User: The target is a VRR-NUC domain protein from Bacillota: MPRVKESEIEARLVRGVKALGGVAYKFVSPGNVGVPDRVVVLPGGRVIFVELKAEGGRLSPMQRQQLARLRRLGADACEVKSETGVARFLEECCNRLEGGDAQ

The starting design is an 86-residue minibinder: HSPKEREDRRQDLKLIEQVEKRLARMLDLLKEIKRLGKGNKRRKAAQKEMAKVIKEIRPLVGKLKNKKLARKFRNALNKEEREMNQ

What is the site like?

Advisor: It spans two helical stretches of the target. One carries Arg12, Arg15 and Lys18 among small residues such as Ala11 and Ala19. The other runs from Glu83 and Thr84 past Ala87 and Leu90 to Cys94 and Leu97. All structures and binding outcomes here are computed, not measured. The starting design has no reliable predicted placement on the target.

User: What does E17Y, in the binder's first helix, do?

Advisor: Predicted affinity is lower. The binder docks convincingly with neither glutamate nor tyrosine, so no contacts explain the drop. The start remains the running best.

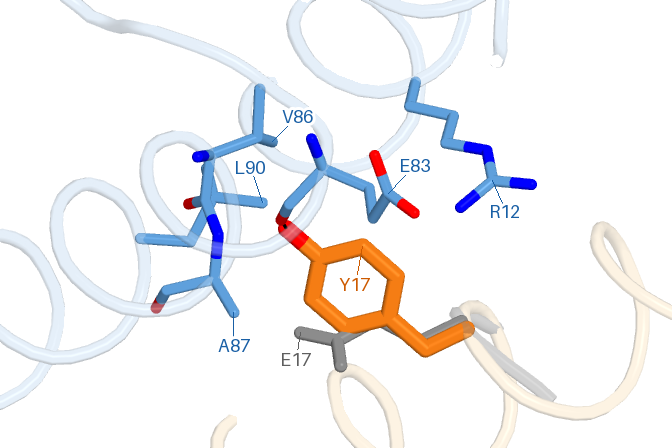
E17Y near target Arg12, Glu83 and Ala87, with the old binder laid onto the new pose, the old side chain gray, the new one orange and target residues blue. Each close-up shows one of several predicted models, with close polar atoms joined by dashes; the discussion ignores those that don't recur across predictions.

User: And E20V, one turn along?

Advisor: Predicted affinity is far higher, and this candidate becomes the running best. The binder now takes a defined position, with Val20 against the target's Arg12. A compact, nonpolar side chain probably fits between the target's helices more easily than a carboxylate, which is costly to strip of water.

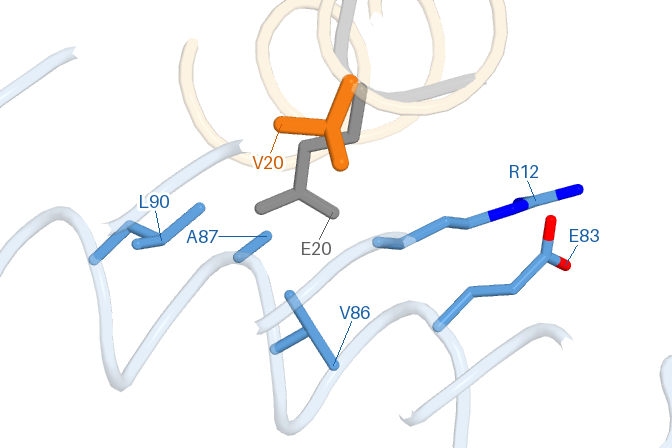
E20V among target Arg12, Val86, Ala87 and Leu90.

User: With Val20 kept, how does E17R+N66A+F73Q fare?

Advisor: It has far lower predicted affinity and no dependable pose. In the running best, Glu17 hydrogen-bonds to target Thr84, loop residue Asn66 grazes target Glu91 and Asn95, and Phe73 in the third helix rests on target Ala19. No single mutation can be blamed.

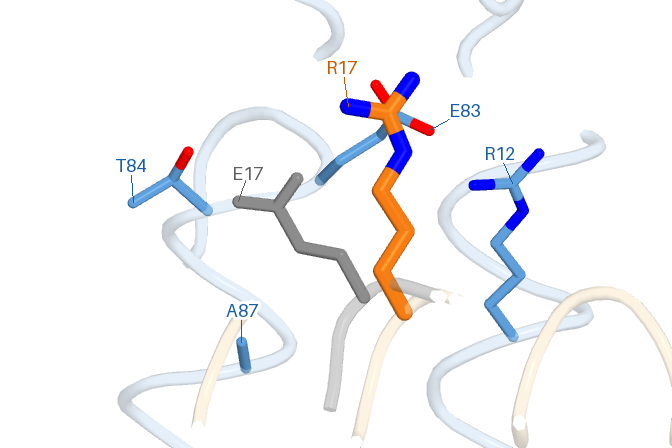
E17R near target Glu83 and Thr84, with the variant laid onto the earlier pose.

User: What about A76W, in the third helix?

Advisor: Predicted affinity falls sharply. Ala76 sits against the target's Ala19, and with tryptophan the docking becomes uncertain. The large double ring may not fit there.

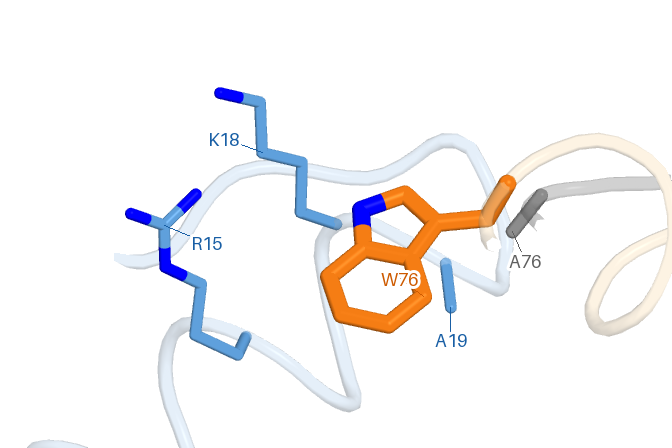
A76W beside target Arg15, Lys18 and Ala19.

User: What happens with E17H?

Advisor: Predicted affinity is lower. Glu17 lies against target Glu83 and Thr84, hydrogen-bonding to the latter. Histidine removes the pairing of negative charges but touches only Glu83. Losing Thr84 may outweigh the new contacts of binder Val20 with target Leu90 and binder Ala24 with target Ala11 and Arg12.

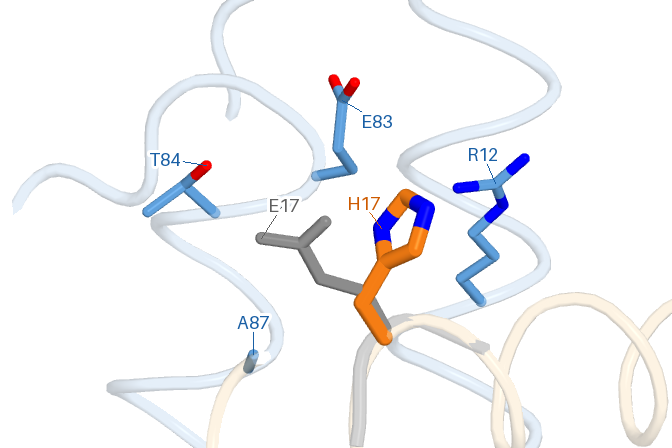
E17H with target Glu83, Thr84 and Ala87.

User: And K68W, early in the third helix?

Advisor: This candidate is lower in predicted affinity. Lys68 lies along target Cys94 and Leu97 and hydrogen-bonds to their backbone. Tryptophan keeps the packing and reaches target Glu98, while binder Leu23 and Ala24 gain contacts, but those hydrogen bonds vanish. Lysine plausibly suits the exposed carbonyls at this helix end.

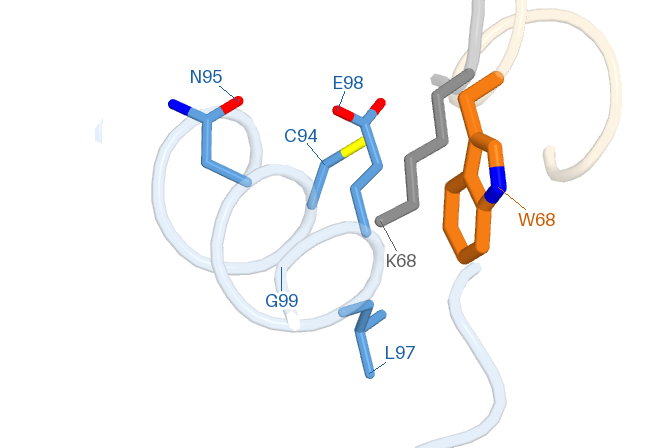
K68W next to target Cys94, Leu97 and Glu98.

User: How does A24V, in the first helix, compare?

Advisor: Predicted affinity is higher, so Val24 joins Val20 in the running best. Alanine only brushes target Arg12 and Arg15, whereas valine nestles against both and against Ala11. Binder Leu27 also reaches target Lys18. The two extra methyl groups seem to fill a shallow hollow.

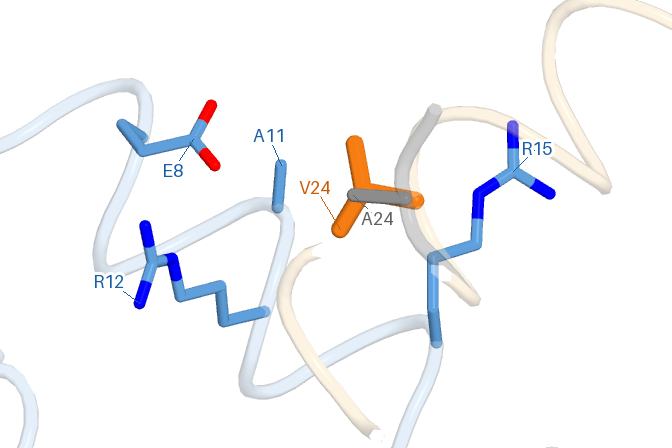
A24V among target Ala11, Arg12 and Arg15.

User: What does L13V+E17D+V20F do to that design?

Advisor: Its predicted affinity is far lower, with no trustworthy placement. Three first-helix contacts change together: Leu13 on target Ala87 and Arg88, Glu17 on target Glu83 and Thr84, and Val20 on target Arg12. Shortening the first two or enlarging the third could be responsible.

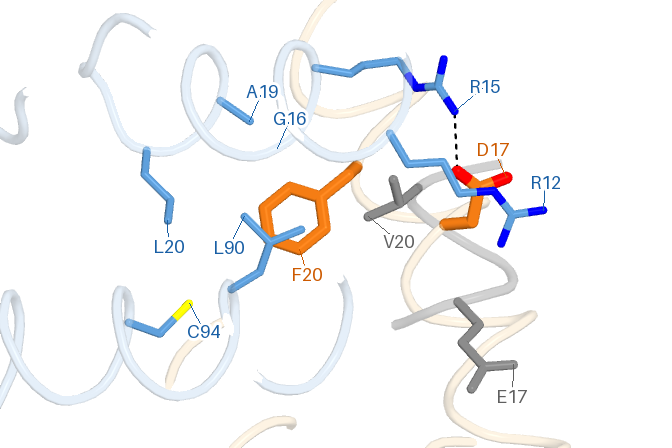
E17D and V20F with target Arg12, Arg15, Ala19 and Leu90.

User: And E80D, in the third helix?

Advisor: Predicted affinity is about the same, and the mutation is not kept. Glu80 hardly reaches target Lys18, while Asp80 forms a salt bridge with target Arg15. Among other shifts, binder Asp28 loses its own bridge to Arg15 and binder Leu27 leaves Lys18, so gains and losses may cancel.

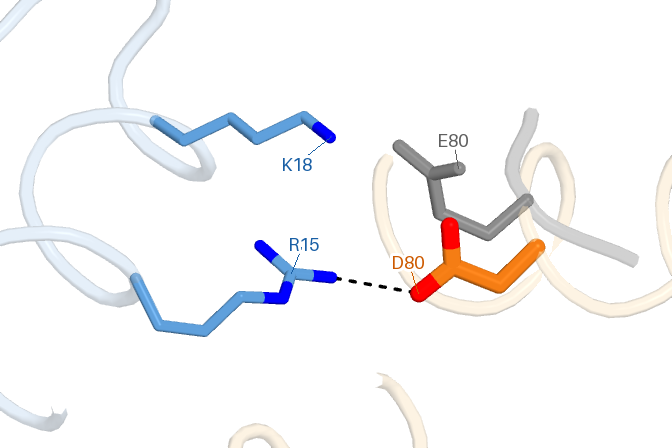
E80D near target Arg15 and Lys18.

User: What about L13I+I16V+N66V?

Advisor: Predicted affinity goes down. Ile13 keeps target Ala87 and Arg88 and adds Glu91, and Val16 touches Ala87 as isoleucine does. In the loop, Val66 loses the hydrogen bond that Asn66 makes to target Asn95 in the running best. That is a possible cost, though it cannot be separated from the altered packing.

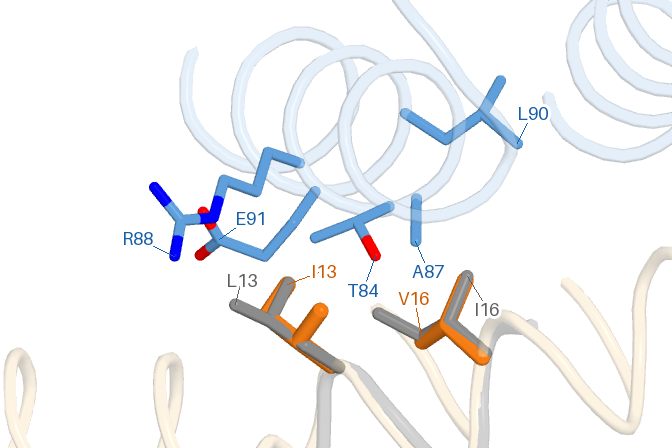
L13I and I16V beside target Ala87, Arg88 and Glu91.

User: How does E17Q fare?

Advisor: Predicted affinity is far lower. Glutamine drops the negative charge, still touches target Glu83 and still hydrogen-bonds to Thr84, but no longer packs against that threonine. Binder Leu27 and Asn66 also lose their contacts with target Lys18 and Asn95. These modest changes do not fully explain so large a fall.

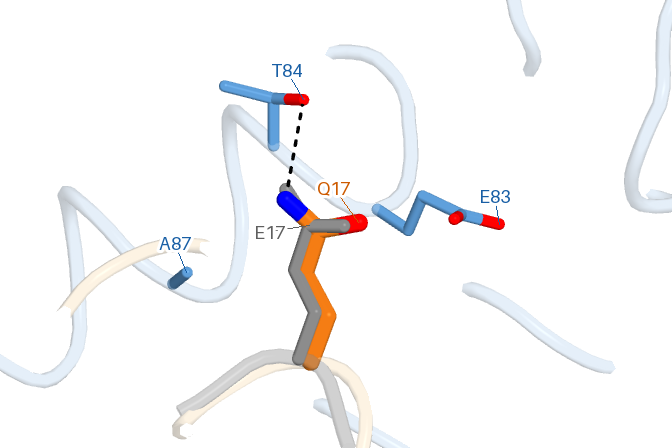
E17Q with target Glu83, Thr84 and Ala87.

User: And V24E?

Advisor: This gives much lower predicted affinity. Glutamate gains a salt bridge with target Arg12 and still touches Ala11, but gives up valine's contact with Arg15. Again binder Leu27 leaves target Lys18, and binder Asn66 loses its hydrogen bond. Nonpolar packing appears to matter more here than pairing charges.

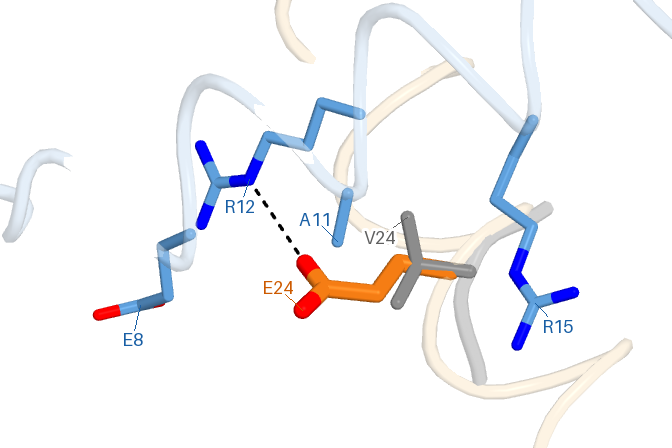
V24E among target Ala11, Arg12 and Arg15.

User: What does K21A, in the first helix, do?

Advisor: It leaves predicted affinity essentially unchanged, so Lys21 stays. Lysine leans on target Arg12 despite their shared positive charge, while alanine scarcely meets it. Relief from repulsion may offset the lost packing, along with the lost links from binder Leu27 and Asp28 to target Lys18 and Arg15.

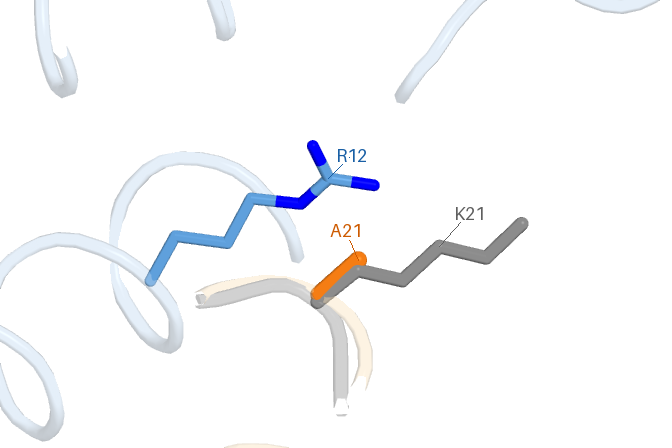
K21A beside target Arg12.

User: What happens with L13F+E17H+E80A?

Advisor: Predicted affinity drops steeply, and the binder has no clear pose. The mutations replace Leu13 at target Ala87 and Arg88, Glu17 at target Glu83 and Thr84, and Glu80 at the edge of target Lys18. E17H is unfavorable alone in an earlier background, but its share here is unknown.

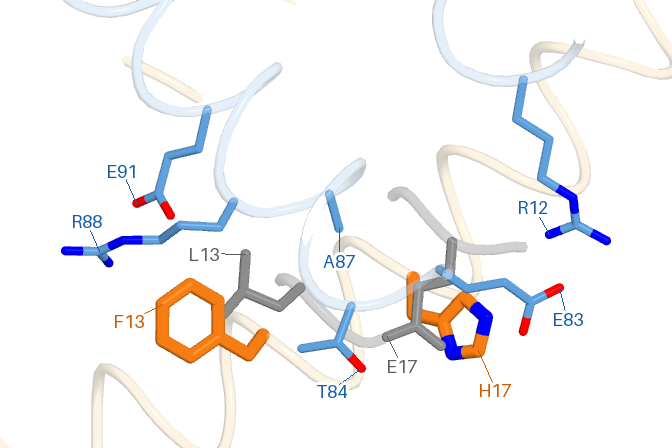
E17H and L13F with target Glu83, Thr84, Ala87 and Arg88.

User: And K21E+K31Y+K68H?

Advisor: Predicted affinity is far lower, and the docking is unresolved. Replacing binder Lys21 and Lys31 removes positive charges near target Arg12 and Arg15, which should ease repulsion. However, the binder also gives up Lys68, which bonds to the backbone of target Cys94 and Leu97. That loss may contribute, as K68W suggests.

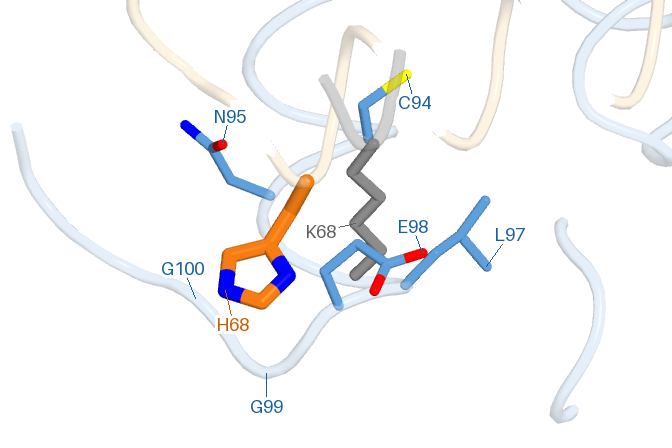
K68H near target Cys94, Leu97 and Glu98.

User: How does V20E compare with the running best?

Advisor: It is far lower in predicted affinity. Restoring the starting glutamate removes the valine resting on target Arg12, and the defined pose goes with it. Even with Val24 present, this spot seems to reject a carboxylate.

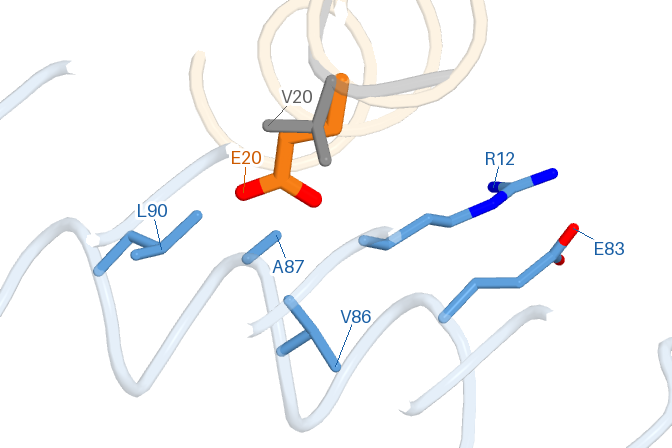
V20E near target Arg12, Glu83 and Leu90, with the variant laid onto the earlier pose.

User: What about V20A+L27E+A76F?

Advisor: Predicted affinity is higher, and all three mutations enter the running best. Ala20 still touches target Arg12. Glu27 keeps leucine's contacts with target Arg15 and Lys18 and adds a salt bridge to Lys18. Phe76 covers target Lys18 as well as Ala19. Binder Ile16 and Leu23 gain contacts with target Leu90 and Arg15, though binder Asn66 loses its hydrogen bond. Charge pairing and broader packing may both help, but no mutation earns the credit alone.

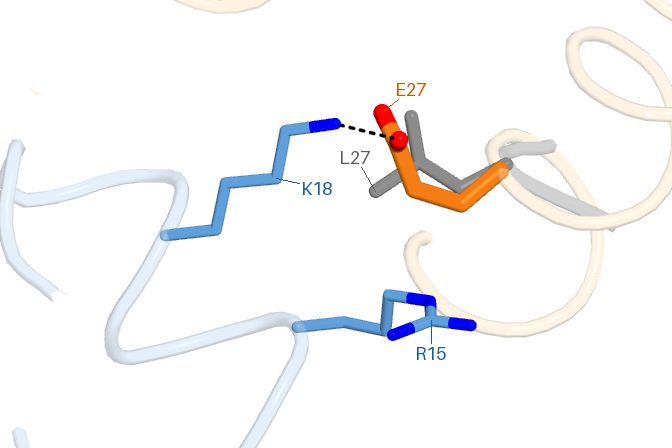
L27E beside target Arg15 and Lys18.

User: And E17K on that design?

Advisor: Predicted affinity holds about level, and Glu17 stays. Lysine lies against target Glu83 and Thr84 as glutamate does, without the like-charge pairing or the hydrogen bond. Since histidine and glutamine both lose packing against Thr84, that contact may matter more than the sign of the charge.

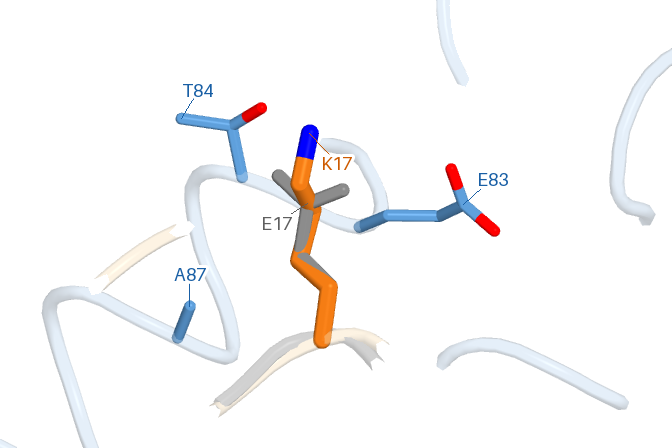
E17K with target Glu83, Thr84 and Ala87.

User: Which design is best overall?

Advisor: The one that differs from the start by E20A+A24V+L27E+A76F. Its predicted affinity is far higher than the start's, and its interface is confidently modelled.

Its sequence is: HSPKEREDRRQDLKLIEQVAKRLVRMEDLLKEIKRLGKGNKRRKAAQKEMAKVIKEIRPLVGKLKNKKLARKFRNFLNKEEREMNQ

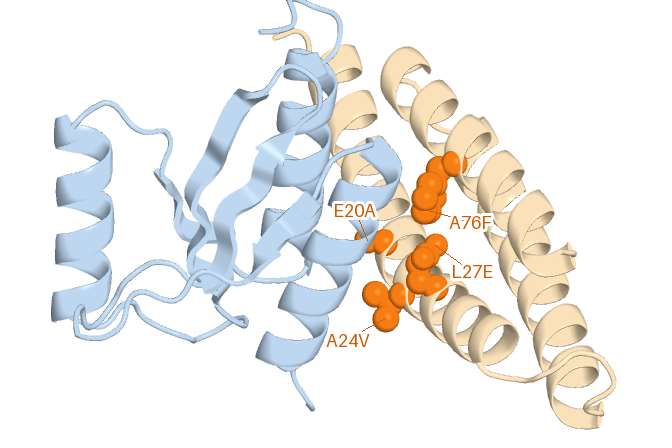
The whole final complex, with the target pale blue, the binder pale orange and side chains that differ from the start as orange spheres.

User: What does this target want from a binder?

Advisor: The predictions favor small nonpolar side chains in the middle of the first helix: valine or alanine at binder position 20, against target Arg12, and valine at 24, against target Ala11, Arg12 and Arg15. On one side, binder Leu13 and Ile16 cover the patch around target Ala87, and binder Arg9 pairs with target Glu91. Position 17 does best with glutamate or lysine lying against target Glu83 and Thr84. On the other side, binder Glu27 pairs with target Lys18.

In the third helix, Phe73 and Phe76 cover target Ala19, Lys68 and Leu69 meet target Cys94, and Lys72 rests on target Leu20 and Leu97. Ala20, Glu27 and Phe76 are supported only as a set, and binder positions 9, 69 and 72 only by their modelled contacts.

The predictions disfavor glutamate at binder positions 20 and 24, tryptophan at 68 and 76, and glutamine, histidine or tyrosine at 17. The target's positive charges do not make an acid welcome everywhere: around Arg12, close nonpolar packing is favored over a salt bridge.